Mutating a nanobody against a Burkholderia TOBE domain-containing protein

Target sequence, possibly one domain of the protein: LAEFIGSTNLFEGRVVEDEPDHIFVESDDLEARMYVSHGVTGPLGMPVGISVRPERVHVSREKPGTKHNWARGVVTDIAYMGSYSLYHVRLPSGKTVVSNLSSSHLMNDNAPAWNDDVFVSWSPASGVVLTQ

Starting nanobody (VHH): EVQLVESGGGLVQPGGSLRLSCVGSGRTKHISEMGWYRQAPGQEPEFLARIGRRGTTEYADSVKGRFTISRDLAKSTVYLQMDYLKPEDTAVYYCNAEIIMSDPDAWGQGTQVTVSS

In silico complex, binder last:
Amino acid sequence: LAEFIGSTNLFEGRVVEDEPDHIFVESDDLEARMYVSHGVTGPLGMPVGISVRPERVHVSREKPGTKHNWARGVVTDIAYMGSYSLYHVRLPSGKTVVSNLSSSHLMNDNAPAWNDDVFVSWSPASGVVLTQ
Amino acid sequence: EVQLVESGGGLVQPGGSLRLSCVGSGRTKHISEMGWYRQAPGQEPEFLARIGRRGTTEYADSVKGRFTISRDLAKSTVYLQMDYLKPEDTAVYYCNAEIIMSDPDAWGQGTQVTVSS
């Protein structure tokens, strides 16, 4: 419990595109480049960490709509916390992504189950750029 | 924005092999995954295979073990090696690219594959 309360999803990578309204970050943890809409401008190749809080990560069996970062994965653990569930999703890279899925989503009977193939997703605004 | 061009289709006998290529151009840094679909006349499009930047692959059950997807990241090119072809594989084969933050995907014009004696 204490481990996931204080944790974040940290994706280490490098800036590979730097535009006025976004950056792309290439991480060995992800198949796709991550789009970050609030990152500061930095030189290409600059190492960065991108922090995404578990409450900003969504998990679904269905591919997310447009305008989201996403990755495919498999649910490896679910911890039930009353008002939310803490999902652990293993990506092909071996990275585990943690998501807080609210109980209101879970009441729809379509909630992902252990060992399901799923998508994890987060908005461009949910990534916080860490330079050190 | 992203343009995809397929090549390598043609006529082949049952049991034969073909290798398809798909070359991407334009804003290729925006591509998240590339893959292949096919469509036979009067049928719905069928997913075949996809590959991500790190080389992770996924295959439809119908082609697993016979088709192999690969890519050359430096050239923004994806390949589909098709072995032990059957008449049921006759279709137009399309290259597909998922585009980061974009709807819809990019699609090629398609290349015909015909498997017949």
């Amino acid at each position: 419990l204490a481990e996931f309360i204080g944790s974040t999803n940290l994706f280490e990578g490098r800036v590979v595109e730097d535009e006025p309204d976004h950056i792309f970050v290439e991480s060995d943890d992800l198949e796709a480049r991550m789009y970050v809409s609030h990152g500061v401008t930095g030189p290409l190749g600059m190492p960065v960490g991108i922090s995404v809080r578990p409450e900003r990560v969504h998990v679904s069996r269905e591919k997310p709509g447009t305008k989201h970062n996403w990755a495919r994965g498999v649910v490896t653990d679910i911890a039930y916390m009353g008002s939310y569930s803490l999902y652990h999703v293993r990506l092909p890279s071996g990275k585990t992504v943690v998501s807080n899925l609210s109980s209101s989503h879970l009441m729809n009977d379509n909630a992902p189950a252990w060992n399901d193939d799923v998508f994890v997703s987060w908005s461009p605004a949910s990534g916080v750029v860490l330079t050190q | 924005e992203v343009q995809l061009v397929e090549s390598g289709g043609g006529l082949v006998q049952p049991g034969g092999s073909l290798r398809l290529s798909c070359v991407g151009s334009g804003r290729t840094k925006h591509i998240s995954e590339m893959g292949w679909y096919r469509q036979a006349p009067g049928q719905e499009p069928e997913f075949l295979a996809r590959i991500g930047r790190r080389g992770t692959t996924e295959y439809a059950d119908s082609v697993k073990g016979r088709f192999t997807i690969s890519r050359d990241l430096a050239k923004s090119t994806v390949y589909l090696q098709m072995d032990y072809l059957k008449p049921e594989d006759t279709a137009v084969y399309y290259c597909n690219a998922e585009i980061i933050m974009s709807d819809p995907d990019a699609w090629g014009q398609g290349t015909q594959v015909t498997v017949s004696s």

The site on this TOBE domain-containing protein combined strands, bearing E17, F24, Y35, W70 and R72, with loops that included the acidic D28 to E31 stretch and K63 to H68. The binder's CDR1 reached target E17, F24 and R72, its CDR2 met the acidic loop, and its CDR3 lay against Y35, W70 and the K63 loop.

Residues are numbered sequentially along each chain, not by an antibody scheme. All structures and outcomes here were computed, not measured. Each mutant was built on and compared with the template, meaning the best design up to that point.

1. I31W enlarged a CDR1 residue that only grazed target R33. The mutant ranked about level with the template and was not kept. The tryptophan found no lasting partner. Binder K29 gained a salt bridge to target E17 while binder R53 lost one to target E26, shifts that may have offset each other.

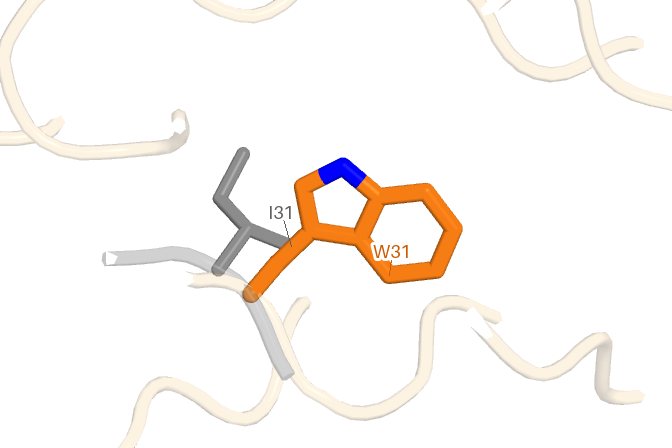
I31W, with no target residue near enough to draw; close-ups show old side chains in gray, new ones in orange and target residues in blue. Dashes in these pictures mark polar contacts in a single prediction; the discussion ignores those that don't recur across predictions.

2. E58D shortened a CDR2 side chain that just brushed target R72. Predicted binding was essentially unchanged, and the template stayed. The aspartate made no steady target contact, suggesting that this position was peripheral.

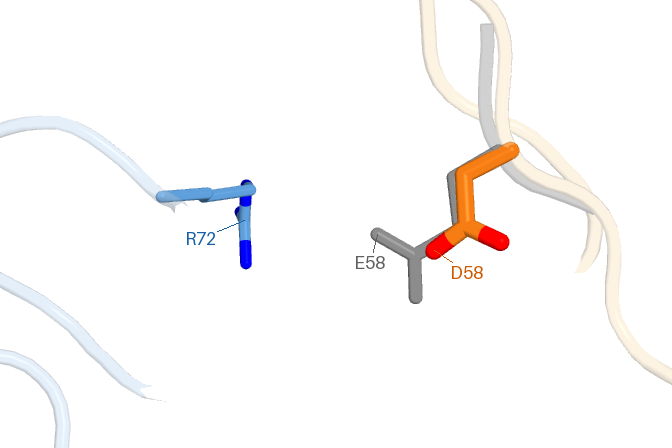
E58D, shown with target R72.

3. I99F placed an aromatic ring at a CDR3 position with no consistent target contact. It was predicted to boost binding, and the mutant became the template. The F99 backbone hydrogen-bonded to target W70, binder E98 gained a salt bridge to target R72, and binder S102 bonded to the backbone of target P64. Since none of these involved the ring, it may have helped by repositioning the loop.

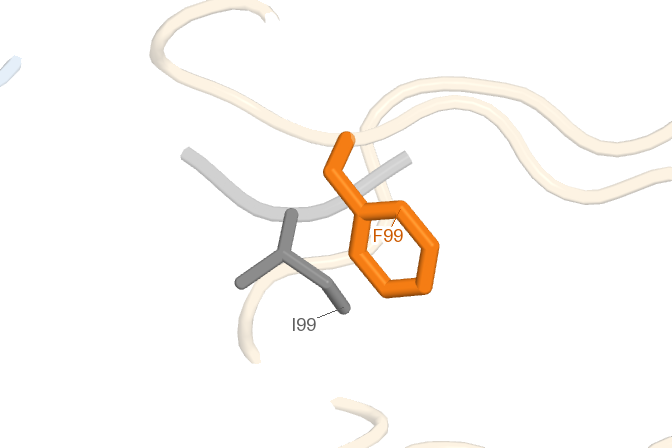
I99F, with no target residue close enough to draw.

4. R53F replaced a CDR2 arginine that formed a salt bridge with target E26 and hydrogen-bonded to the target backbone at S27, L30 and E31. The mutant ranked lower and was dropped. F53 retained packing and a backbone hydrogen bond with target E31, but the arginine's polar contacts disappeared. An uncharged ring without hydrogen-bond donors probably suited this acidic loop poorly.

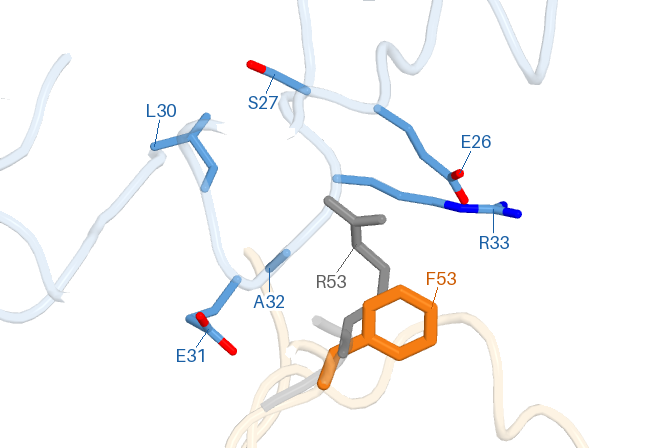
R53F, shown with target E26, S27 and L30 to R33.

5. R54K+I100D changed two loops. In CDR2, R54 had bonded to target D28 and E31 and rested against L30 and S93; in CDR3, I100 had leaned on target F24. The pair ranked far higher and became the template. K54 now lay against target E26, while D100 met target A32 and R33 and hydrogen-bonded to the R33 backbone. Binder K29 and H30 also gained polar contacts with target E17. A carboxylate can accept hydrogen bonds that isoleucine cannot, a plausible benefit, but this mutant alone could not assign the credit.

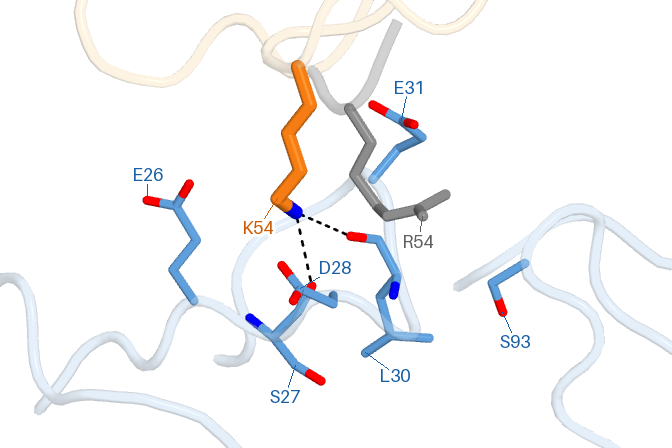
R54K, shown with target E26, D28, E31 and S93 among its neighbors.

6. G52Y+D105Y replaced a CDR2 glycine that skimmed target E31 and a CDR3 aspartate salt-bridged to target K63. Predicted binding diminished sharply, so neither mutation was kept. The tyrosines packed against those same partners, but the salt bridge was gone, as was the hydrogen bond from binder R53's backbone to target E31. Crowding, the lost charge pair or both could have been responsible.

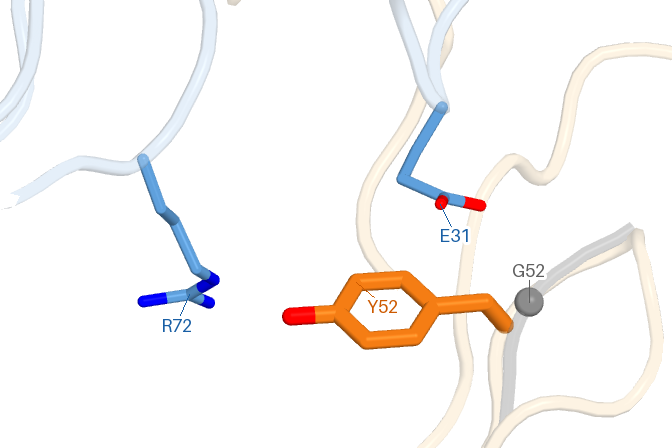
G52Y, shown with target E31 and R72.

7. R50E reversed the charge of a CDR2 arginine that rested against target R72, although both were positive. This mutant ranked lower and was set aside. E50 formed no stable target contact, and binder E33 lost its salt bridge to target R72. Arginines can stack despite their charge, so the original packing may have outweighed the repulsion.

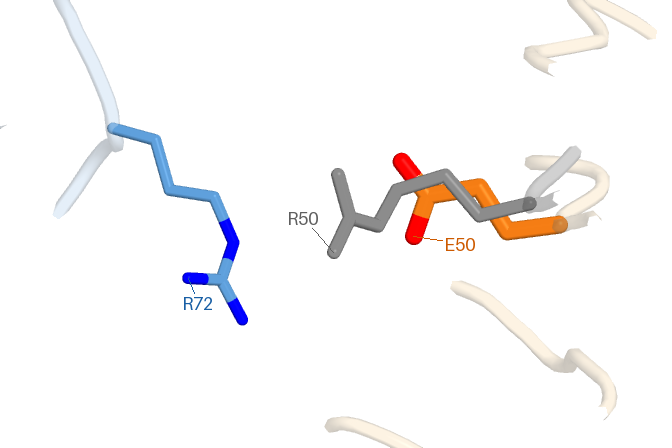
R50E, shown with target R72.

8. D100Q+D103Y removed two CDR3 acids. D100 had touched target A32 and bonded to the R33 backbone, while D103 had hydrogen-bonded to target T66. The mutant ranked far lower, leaving the template in place. Q100 lay against target F24 instead, Y103 merely packed against T66, and binder H30 lost its contacts with target E17 and F24. Both mutated positions gave up hydrogen bonds, so either could have contributed.

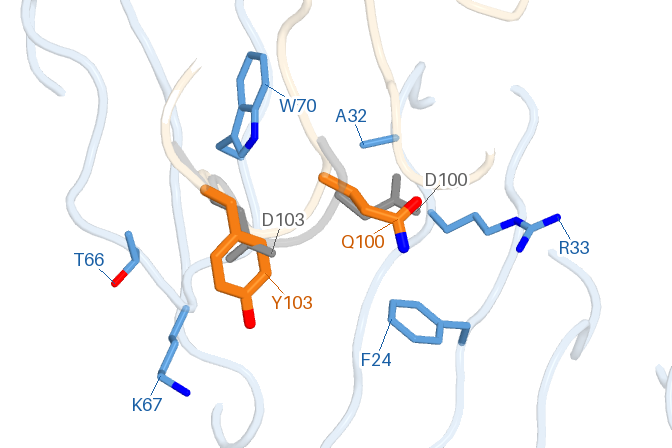
D100Q+D103Y, shown with target F24, A32, R33, T66, K67 and W70.

9. G55I added a branched side chain at a CDR2 position that had no steady partner. The mutation was predicted to boost binding and was carried forward. I55 nestled against target D28, L30, E31, P92 and S93, and its backbone hydrogen-bonded to E31. It probably filled unused space between two target loops, where leucine and proline offered nonpolar surface beside the acids.

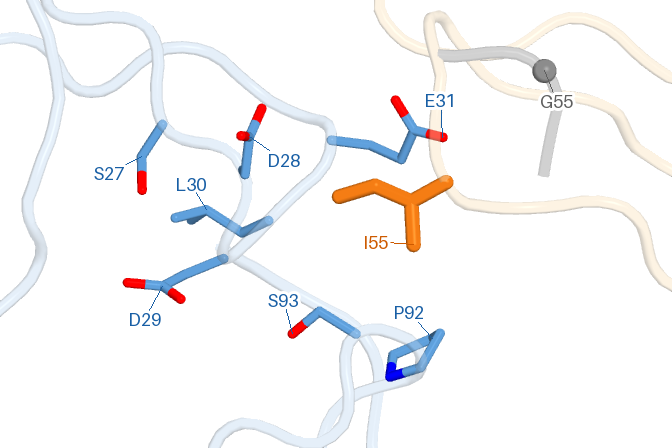
G55I, with the old binder laid onto the new pose, beside target S27 to E31, P92 and S93.

10. H30R+F99I replaced a CDR1 histidine that hydrogen-bonded to target E17 and touched F24, along with the CDR3 phenylalanine whose backbone bonded to target W70. Together they ranked far lower and were discarded. R30 lost the histidine's contacts and sat near the likewise positive target R33, while binder K29 lost its salt bridge to target E17. I99 kept the backbone bond, which therefore did not require phenylalanine. Disruption of CDR1 was a plausible cause, though undoing I99F may also have mattered.

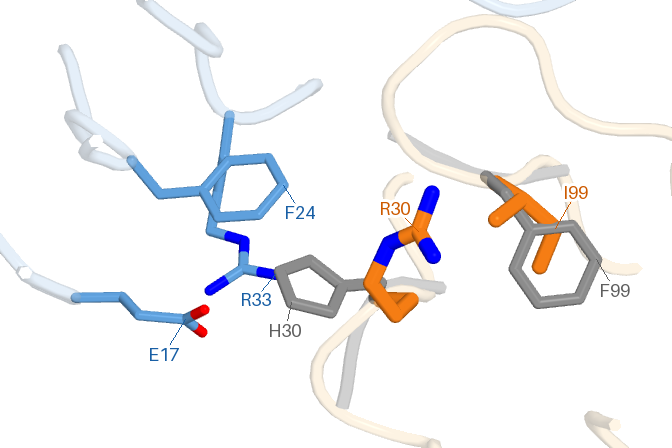
H30R+F99I, shown with target E17, F24 and R33.

11. D100I restored the starting residue where aspartate had packed against target R33 and bonded to its backbone. The reversal was predicted to diminish binding greatly, so D100 stayed. I100 returned to target F24, and binder K29 and H30 lost their bonds to target E17. This single mutation isolated the value of D100, which seemed to support CDR1's contacts as well as making its own.

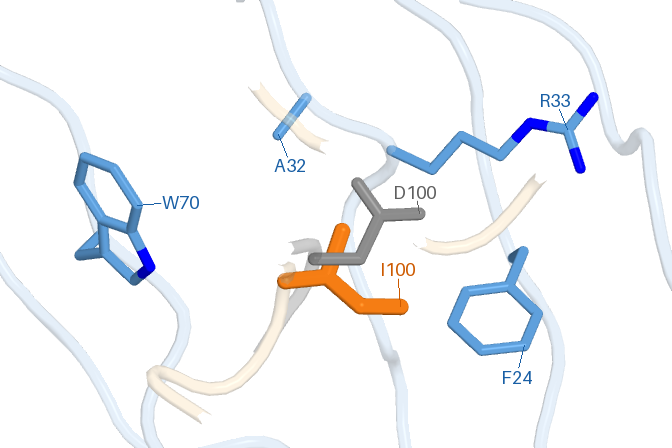
D100I, shown with target F24, A32, R33 and W70.

12. G52I altered only the CDR2 glycine that lightly touched target E31. It ranked far lower and was not adopted. The mutant could not be placed reliably on the target, so no contacts explained the result. Taken with the earlier tyrosine mutant, it suggested a need for glycine's small size or backbone flexibility.

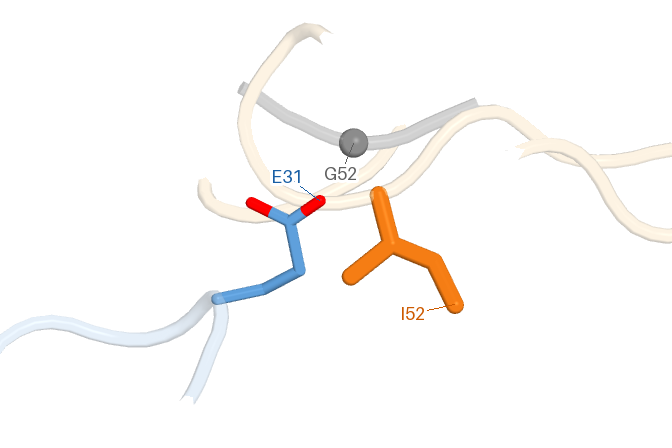
G52I, laid onto the earlier design's pose, with target E31.

13. S32R+S102D exchanged two serines. S32 in CDR1 had touched target A32; S102 in CDR3 had packed against target P64 and W70 and bonded to the backbones of P64 and H68. Predicted binding diminished steeply, and the template stood. R32 kept its contact and added packing and a hydrogen bond with target W70, but D102 had no lasting partner, and neighboring binder M101 and D103 lost hydrogen bonds. A disturbed CDR3 may have outweighed the gains, though neither mutation was tested alone.

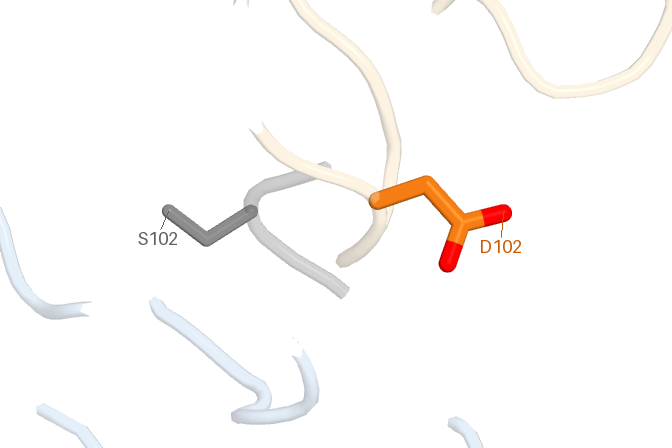
S102D, with the old binder laid onto the new pose and no target residue near enough to draw.

14. R50H put a shorter, mostly neutral side chain in place of the CDR2 arginine lying against target R72. The mutant ranked lower, and arginine was retained. H50 scarcely reached R72, supporting the idea that packing mattered more here than relieving like charges.

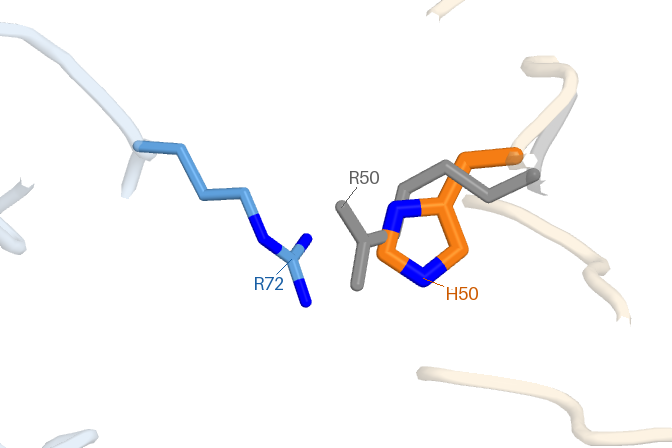
R50H, shown with target R72.

15. R50N+I55T replaced that same arginine beside target R72, plus the CDR2 isoleucine between the target's acidic loop and P92. The combination was predicted to diminish binding and was not kept. Neither new residue held a steady target contact, and binder E33 lost its salt bridge to target R72. Both smaller, polar side chains probably sacrificed packing, in shares that could not be separated.

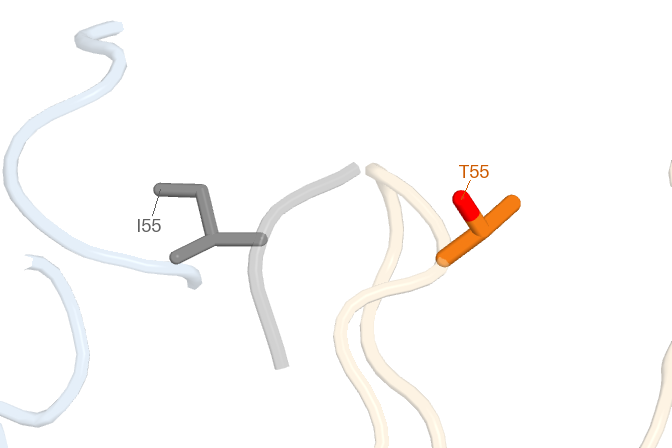
I55T, with the old binder laid onto the new pose and no target residue within drawing range.

The best design was mutant 9, carrying R54K+G55I+I99F+I100D. It ranked far higher than the starting nanobody, and its interface was predicted with confidence.

Final sequence: EVQLVESGGGLVQPGGSLRLSCVGSGRTKHISEMGWYRQAPGQEPEFLARIGRKITTEYADSVKGRFTISRDLAKSTVYLQMDYLKPEDTAVYYCNAEFDMSDPDAWGQGTQVTVSS

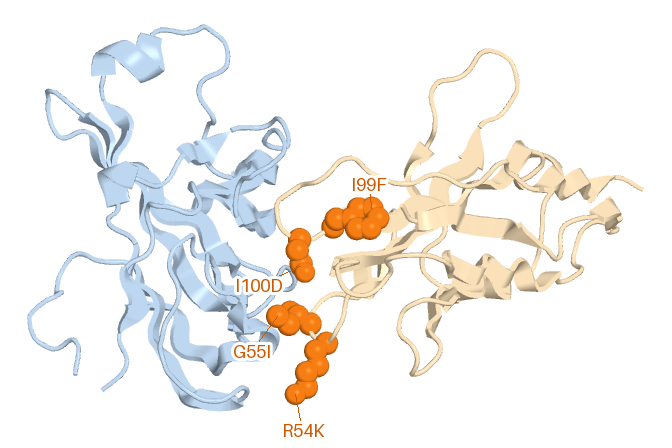
The whole final complex, with the target in pale blue, the binder in pale orange and side chains that differ from the start as orange spheres.

In CDR3, the predictions favored aspartate at binder position 100, bonded to the target R33 backbone, and phenylalanine at 99, whose benefit appeared indirect. Binder M101 packed against target F24, Y35 and P124, while S102 supplied a small polar side chain near target P64. Acidic binder E98 and D105 paired with target K63, and E98 and CDR1's E33 with target R72. Also in CDR1, K29 and H30 engaged target E17. These supporting roles rested on modelled contacts and, in some cases, paired mutations.

In CDR2, the predictions favored a long arginine at 50 against target R72, glycine at 52, a hydrogen-bonding arginine at 53 by the acidic loop, and a hydrophobic isoleucine at 55. Lysine at 54 was never tested alone, and the mutations at binder positions 31 and 58 made little difference. The predictions argued against bulk at 52, phenylalanine at 53, giving up the aspartate at 100, and shortening R50 merely because it faced another positive charge.